# A helical minibinder against a DUF1415 protein from Marinobacter

The target, a DUF1415 domain-containing protein from Marinobacter, presents a surface of helices, loops and short stretches of strand, where acidic side chains lie among aromatic and small nonpolar ones. An 89-residue minibinder covers it. All structures and outcomes described here come from computation, and none has been measured.

Target sequence: MTDTHNPAIADTRRWVETAVIGLNLCPFARAPYVRSQVHFAVTEATDDEGIAEALLAEIHQLQALPAEERETTLLILTEGLADFDAFNDFLGLADNLLEHLELDGTFQIASFHPDYRFADTPDDAIDNYTNRSPLPILHILREDSVAEAAEAMDDPDAIYRANIERLRALGHDGWRRLWPSNASPDRR

Starting binder: MSEEEYEELREKYREDRREFKAALRALRRRLGGPSRAVQRFKFAVNRALAEMLYILRNPDELDYEEVLEAFEEYRRRLRDLLNAIRGLL

Here is the predicted structure of the unmutated complex.
């Protein structure tokens, strides 16, 4: 199956366009996305070993390419880590793996998950939705790209407050309508 | 600044980064997962790291005293962030 015909990739692209870019959750996402510098990868692996192998393969591919060709990779988990607590545990393993391989100065892993929740935010608050993706995602970021984005931001707290305000205006029902499972294929 | 002097600063930078990451892991574990507090600390550190890393990679832009002043300010900010994390543990 090509990337353009994979349903998981299609759903994730819609999420990036509709939520990440469309709600301006990350003001720096539009440029690499429209320049085709965001790579979408899929793994059907279900256990930690298989997911770690897929992660390392994507890190190696990213490492071999200039940022102009591939700035970042979204590794989509179609079968594994559907439980957020298991996903959270795996993030610790992923960080340890990067440190062991001495890649933690070059790459970092950000995360998105359908049931994402911040420990210091009420479980049912829409505030958690800044990181809620259609499927579990391991986002492989170049440290240089993160540094450039951080340097360009004047007030990151203002960005977060604006994100929360937009999400609250959208509401839980508005959020649910963004995902492909809410769309009818016979509607025009 | 000599290459040996820059490498000494780079080693201190790497040590500071390891200490900060260890503190963030402890905070994440105490909180039971990711948190807005951890995310905000990571962002603040990434901004400070970017400025310092740029200076360390471009030795001709500042003289030795200017580099040391920038490094001390970076370490002060990082120490404040580390103390804030430890206050939540």
């Amino acid at each position: 199956m090509t990337d353009t015909h994979n349903p998981a990739i299609a759903d994730t692209r819609r999420w990036v366009e509709t939520a990440v870019i469309g709600l301006n959750l990350c003001p720096f996402a539009r440029a690499p996305y429209v320049r085709s510098q965001v790579h979408f990868a899929v793994t059907e692996a279900t256990d930690d070993e298989g997911i770690a192998e897929a992660l390392l393969a994507e890190i190696h591919q990213l490492q071999a390419l200039p940022a102009e060709e591939r700035e970042t990779t979204l590794l989509i988990l179609t079968e594994g880590l559907a439980d957020f607590d298991a996903f959270n545990d795996f993030l610790g393993l992923a960080d340890n793996l990067l440190e062991h391989l001495e890649l933690d100065g070059t790459f970092q892993i950000a995360s998105f998950h359908p049931d994402y929740r911040f420990a210091d935010t009420p479980d049912d608050a829409i505030d958690n939705y800044t990181n809620r993706s259609p499927l579990p995602i391991l986002h492989i970021l170049r440290e240089d790209s993160v540094a450039e984005a951080a340097e360009a931001m004047d007030d990151p707290d203002a960005i977060y407050r604006a994100n929360i305000e937009r999400l609250r205006a959208l509401g839980h029902d508005g959020w649910r309508r963004l995902w492909p499972s809410n769309a009818s294929p016979d509607r025009r | 600044m000599s290459e040996e002097e820059y490498e000494e600063l780079r080693e201190k930078y790497r040590e500071d980064r390891r200490e900060f990451k260890a503190a963030l892991r402890a905070l994440r574990r105490r909180l039971g997962g990711p948190s807005r507090a951890v995310q905000r600390f990571k962002f603040a550190v990434n901004r400070a790291l970017a400025e310092m890393l740029y200076i360390l990679r471009n030795p001709d832009e500042l003289d030795y005293e200017e580099v040391l002043e920038a490094f001390e300010e970076y370490r002060r900010r990082l120490r404040d962030l580390l103390n804030a994390i430890r206050g939540l543990l």

Each design is compared with the parent sequence, the best one so far. Residues cited with numbers below 80 belong to the binder, and all others to the target.

## Tyrosine in place of Leu68

Leu68, in the third helix, has no lasting contact with the target. With tyrosine there, predicted binding is unchanged. The ring also lies away from the interface, and the parent sequence stays.

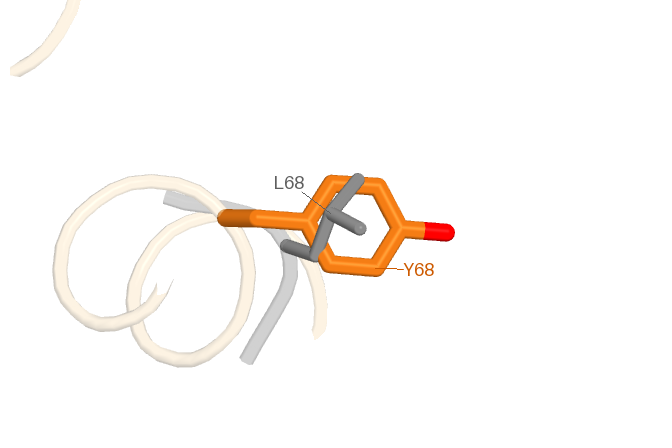
Tyrosine in place of Leu68, with no target residue near enough to draw; close-ups show old side chains in gray, new ones in orange and target residues in blue. Only one of the repeated predictions is pictured each time, with dashes for its possible hydrogen bonds; the description keeps to bonds found in a majority of the models.

## Proline in place of Arg36

Arg36, early in the second helix, rests against Phe118 and hydrogen-bonds to Thr130, to the Asp127 backbone and, through its own backbone, to Asp120. Proline is predicted to be strongly deleterious. No reliable binding mode emerges, perhaps because proline lacks both the long polar side chain and a backbone NH.

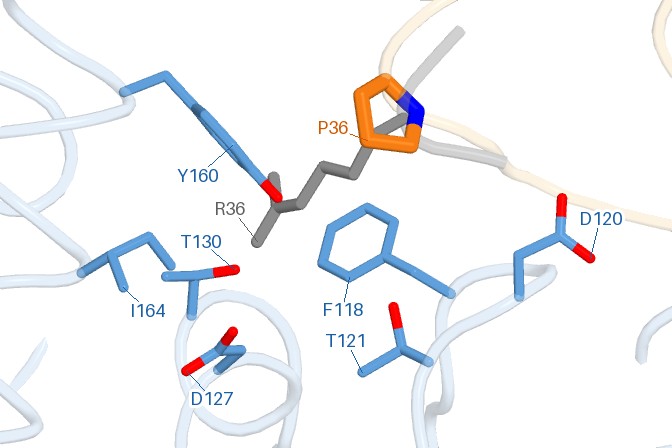
Proline in place of Arg36, with target Phe118, Asp120, Asp127 and Thr130.

## Tyrosine in place of Ser35, valine in place of Asn46, tyrosine in place of Arg47

Loop residue Ser35 touches Asp120. In the second helix, Asn46 meets Val146, while Arg47 lies against Ala150 and hydrogen-bonds to the Met153 and Asp154 backbone. Predicted binding is greatly reduced. The binder cannot be placed with confidence, and no single mutation can be blamed.

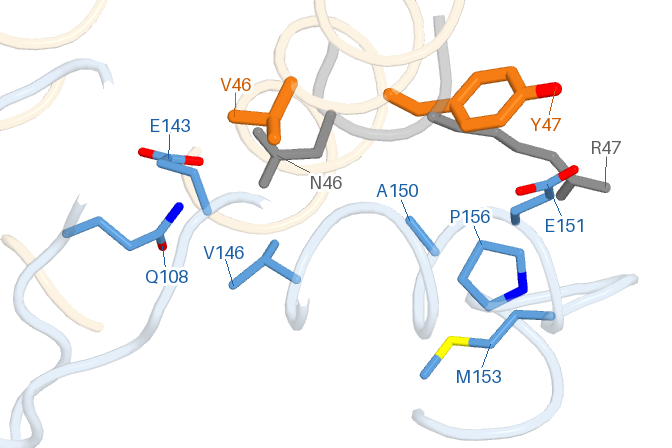
Tyrosine in place of Arg47 and valine in place of Asn46, laid onto the earlier pose near target Val146, Ala150 and Met153.

## Methionine in place of Lys21, glutamate in place of Leu31, alanine in place of Phe43

In the first helix, Lys21 hydrogen-bonds to the Asp104 backbone and Leu31 grazes Ala119. Phe43, in the second, covers Ala150, Met153 and Pro156. The predicted effect is negative. Glu31 still grazes Ala119, but Met21 and Ala43 lose contact, and either loss could contribute.

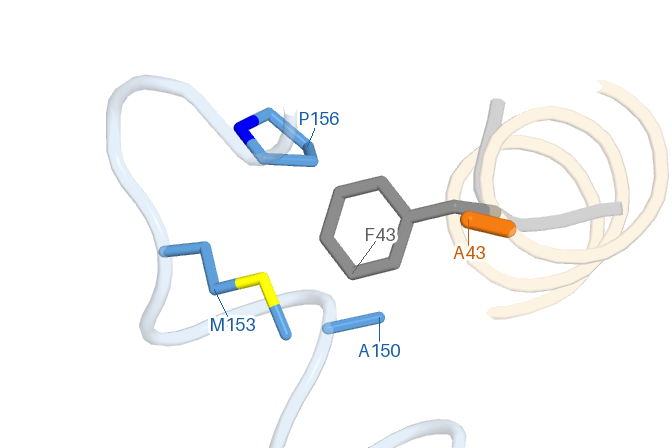
Alanine in place of Phe43, with target Ala150, Met153 and Pro156.

## Serine in place of Asn46

Asn46 sits against Val146. Serine is predicted to be neutral and is not kept. It only brushes Val146, Ala147 and Ala150, so close packing here seems dispensable.

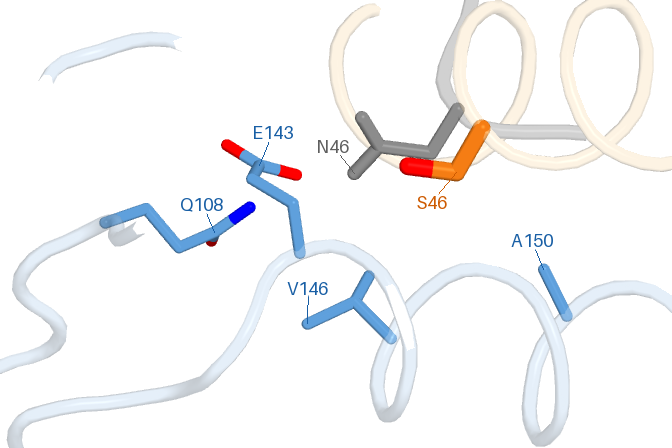
Serine in place of Asn46, with target Gln108, Val146 and Ala150.

## Alanine in place of Pro34, tyrosine in place of Arg40, tryptophan in place of Phe43

Loop residue Pro34 nestles against Phe84 and Tyr116 and shares a backbone hydrogen bond with Ala119. Arg40, in the second helix, forms a salt bridge with Asp157, and Phe43 covers the nonpolar patch around Met153. Predicted binding is reduced. The pose is uncertain, leaving the three effects unresolved.

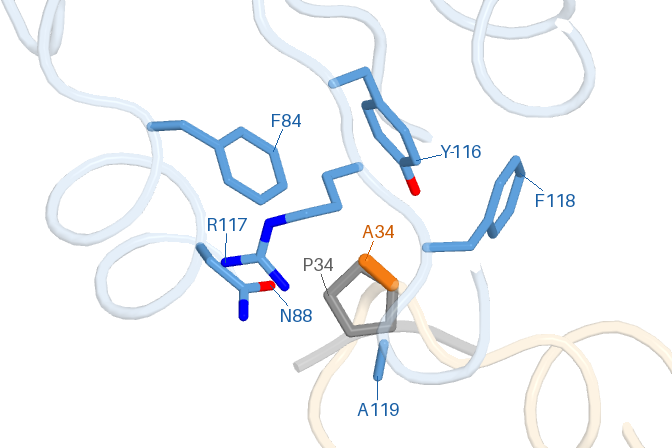
Alanine in place of Pro34, with target Phe84, Tyr116 and Ala119.

## Glycine in place of Ala50

Ala50, in the second helix, presses against Ala147. With glycine, predicted binding is greatly improved, and this design becomes the parent sequence. Gly50 lightly touches Ala147, Glu148 and Glu151. Arg18 gains a salt bridge with Asp104 and Pro34 reaches Asn88, while Arg57 loses its salt bridge with Asp144. Glycine usually destabilizes a helix, but removing the methyl group may let this one settle better against the target.

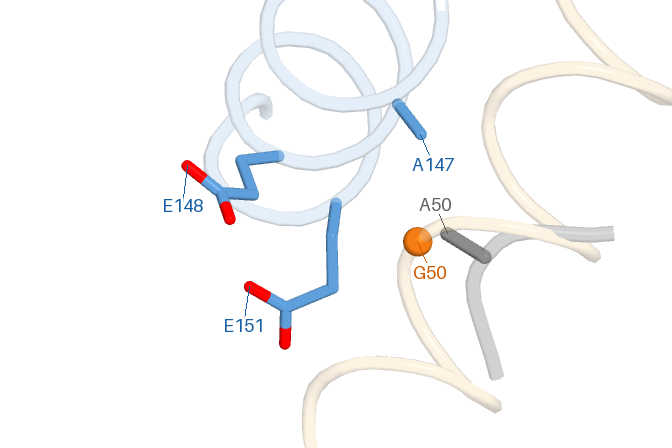
Glycine in place of Ala50, with target Ala147, Glu148 and Glu151.

## Histidine in place of Leu31, leucine in place of Pro34, histidine in place of Arg40

Leu31 and Arg40 make marginal contact with Ala119 and Asp157, respectively. Pro34 fits against Phe84, Asn88 and Tyr116 and bonds to the Ala119 backbone. The predicted effect is strongly negative. Neither histidine engages the target, Leu34 merely skims Tyr116 and Phe118, and Ala37 loses its backbone bond to Asp120. Loosening of the loop is a plausible cause.

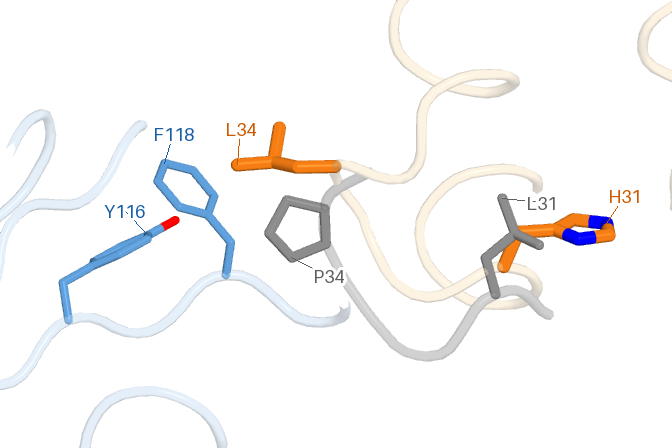
Leucine in place of Pro34 and histidine in place of Leu31, with the old binder laid onto the new pose near target Tyr116 and Phe118.

## Proline in place of Arg36, with Gly50 present

In the new parent sequence, Arg36 keeps its earlier partners and also packs against and hydrogen-bonds to Tyr160. Proline greatly reduces predicted binding. Only the Phe118 contact survives at this position, so the lost hydrogen bonds probably matter.

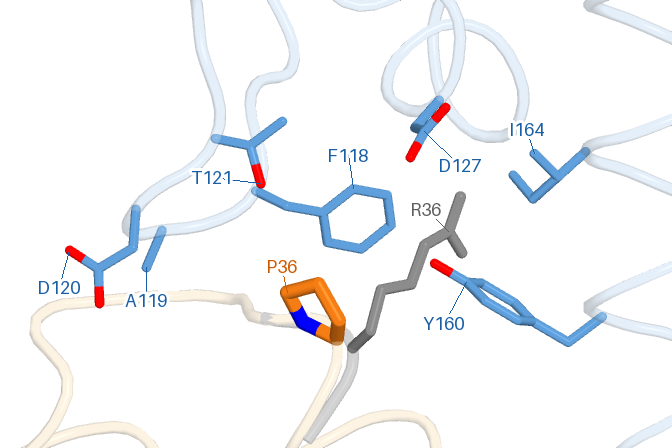
Proline in place of Arg36, with target Phe118, Asp120, Asp127 and Tyr160.

## Methionine in place of Arg40, tyrosine in place of Phe43, aspartate in place of Glu51

Along the second helix, Arg40 grazes Asp157, Phe43 covers its patch and Glu51 leans on Glu151. The combination is predicted to be strongly deleterious. Met40 and Tyr43 keep similar contacts, but Asp51 puts its negative charge near Glu151. Repulsion may contribute, as may the missing arginine charge or the added hydroxyl.

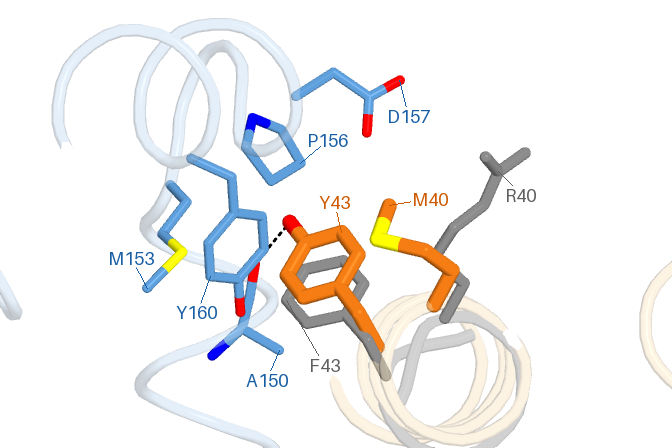
Tyrosine in place of Phe43 and methionine in place of Arg40, with target Met153, Pro156 and Asp157.

## Glycine in place of Leu9, proline in place of Arg36, lysine in place of Leu49

Leu9, in the first helix, is clear of the target. Arg36 holds its hydrogen-bond network, and Leu49, in the second helix, touches Ala147. Predicted binding is unchanged, and the parent sequence stays. Gly9 contacts nothing and Pro36 hardly reaches Phe118 and Tyr160. Lys49, however, forms salt bridges with Glu143 and Asp144 and bonds to the Gly105 backbone, which may offset the cost of proline.

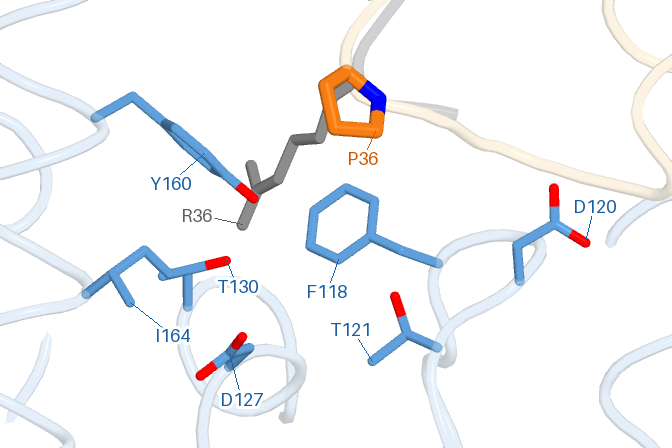
Proline in place of Arg36, with target Phe118, Asp120 and Tyr160.

## Lysine in place of Phe43

The Phe43 ring lies on Ala150, Met153 and Pro156. Lysine has a negative predicted effect. It finds no stable partner, as expected of a charged group facing a nonpolar patch.

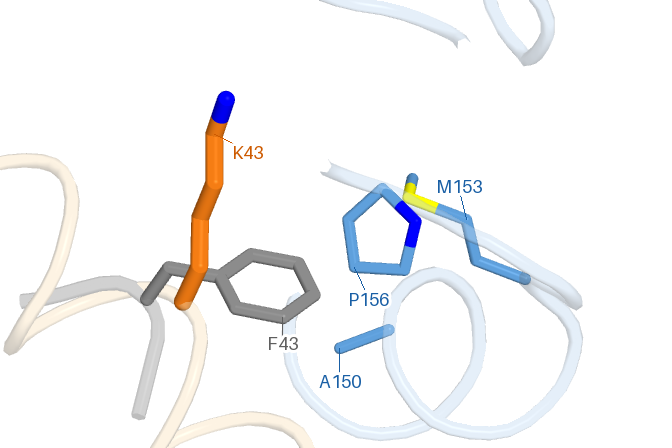
Lysine in place of Phe43, with target Ala150, Met153 and Pro156.

## Glutamine in place of Arg40

Arg40 is just within reach of Asp157. Glutamine is predicted to be deleterious. The contact disappears, suggesting that even a loosely held positive charge helps near this carboxylate.

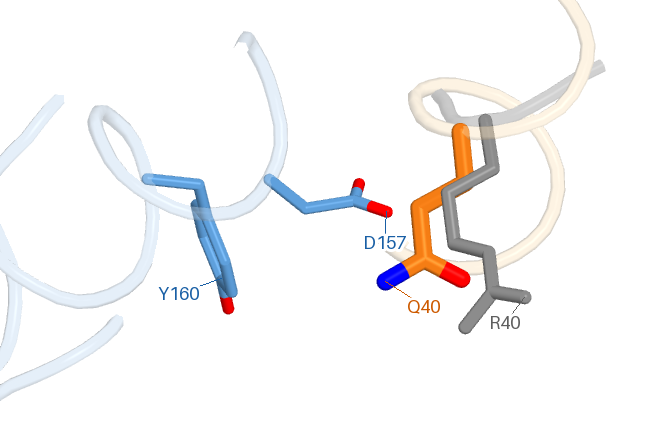
Glutamine in place of Arg40, with target Asp157 and Tyr160.

## Isoleucine in place of Leu31

Leu31 only brushes Ala119. Predicted binding is reduced with isoleucine. The local contact is the same and does not explain the result, although Lys21 loses its bond to the Asp104 backbone.

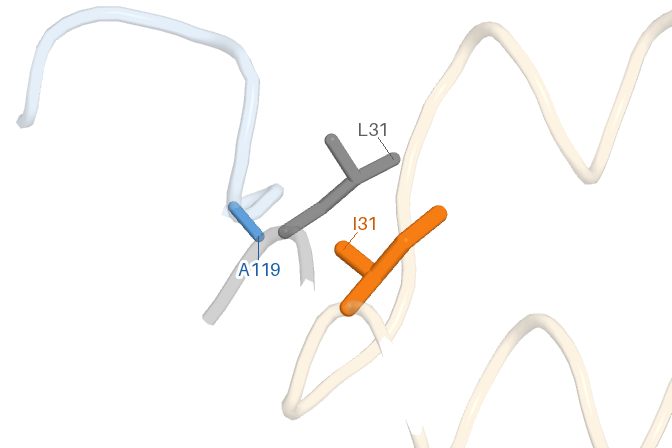
Isoleucine in place of Leu31, with target Ala119.

## Histidine in place of Glu51

Glu51 rests against Glu151. The mutation is predicted to be neutral and is not kept. His51 retains the packing and adds a hydrogen bond to Glu151, which may be too exposed to water to count for much.

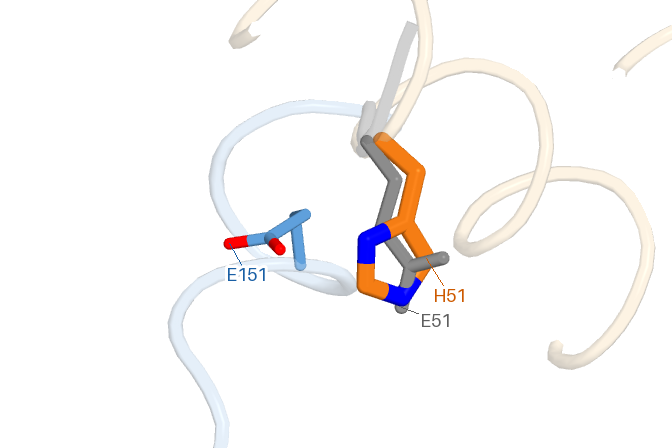
Histidine in place of Glu51, with target Glu151.

## Tyrosine in place of Arg17, tyrosine in place of Phe43, leucine in place of Gly50

Arg17, in the first helix, forms a salt bridge with Glu143. Phe43 occupies its patch, and Gly50 lies lightly against the helix bearing Ala147. The predicted effect is strongly negative. No dependable pose is found. Crowding by Leu50 would fit the preference for glycine over alanine, but is not tested alone.

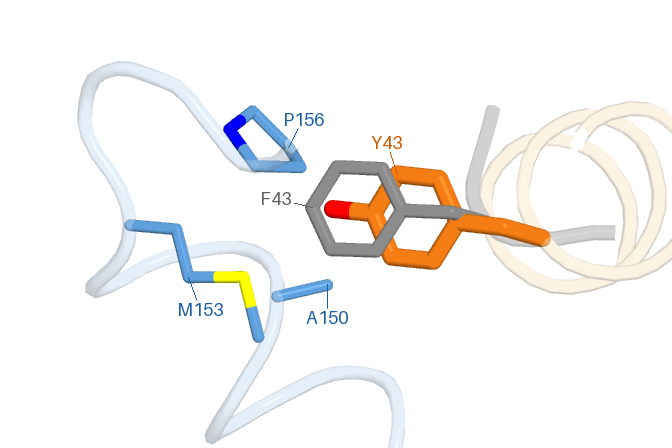
Tyrosine in place of Phe43, with target Ala150, Met153 and Pro156.

## Leucine in place of Phe43

Phe43 spans Ala150, Met153 and Pro156. Leucine reduces predicted binding. It keeps Ala150 and Pro156 but misses Met153, so nonpolar character alone seems insufficient without the breadth of the ring.

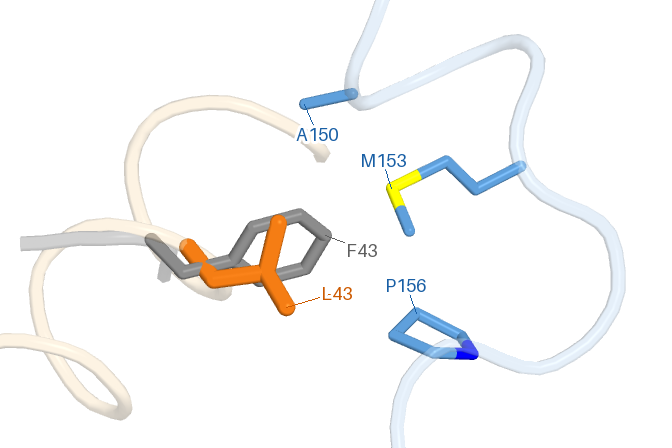
Leucine in place of Phe43, with target Ala150, Met153 and Pro156.

## Tyrosine in place of Val45, lysine in place of Arg47, lysine in place of Leu49

In the second helix, Val45 has no regular partner, Arg47 bonds to the Ala150 and Met153 backbone, and Leu49 touches Ala147. Predicted binding is improved, and all three mutations enter the parent sequence. Tyr45 packs against and hydrogen-bonds to Glu143, while Lys47 keeps the arginine's bonds and adds the Glu151 backbone. Lys49 again pairs with Glu143 and Asp144 and bonds to Gly105. Better pairing with this acidic site probably helps, though the credit cannot be divided.

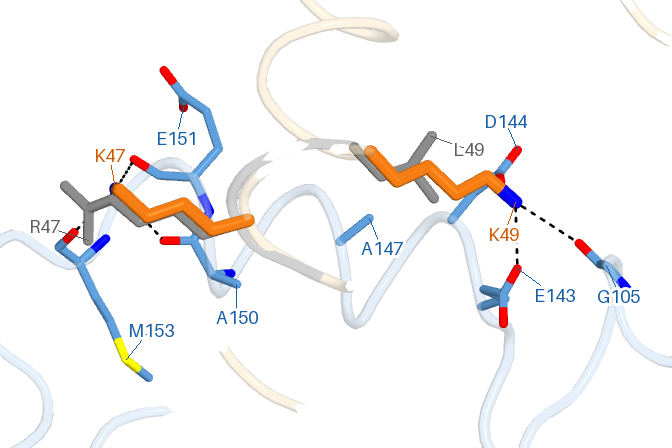
Lysine in place of Arg47 and of Leu49, with target Gly105, Glu143, Asp144, Ala150, Glu151 and Met153.

## What the target asks of a binder

The best design carries Tyr45, Lys47, Lys49 and Gly50. Its interface is modelled with confidence, and its predicted binding is greatly improved over the start.

Final binder: MSEEEYEELREKYREDRREFKAALRALRRRLGGPSRAVQRFKFAYNKAKGEMLYILRNPDELDYEEVLEAFEEYRRRLRDLLNAIRGLL

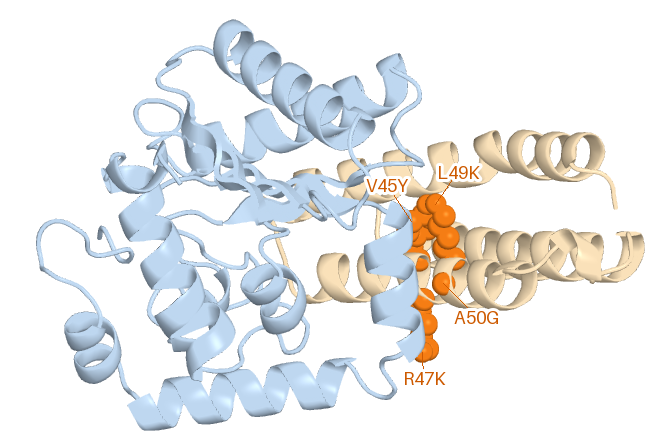
The final complex, with the target pale blue, the binder pale orange and side chains that differ from the start as orange spheres.

The predictions favor a well-fitted nonpolar contact amid positive charges. Phenylalanine at binder position 43 suits Ala150, Met153 and Pro156 better than leucine or lysine. Glycine is favored at 50, opposite Ala147. Pro34 seats the loop against Phe84 and Tyr116, although it is never varied alone.

Arg36 supplies hydrogen bonds around Asp120, Asp127 and Tyr160, and Arg40 faces Asp157. As a group, Tyr45 and Lys49 at the Glu143 and Asp144 site and Lys47 along the target backbone are favored. From the first helix, Arg17, Arg18, Lys21 and Arg25 meet the acidic Glu99, Asp104 and Glu143.

The predictions argue against proline at 36 without compensation, loss of the charge at 40, isoleucine at 31 and, less certainly, bulk at 50 or aspartate at 51. Serine at 46, histidine at 51 and tyrosine at 68 are tolerated but bring no predicted gain.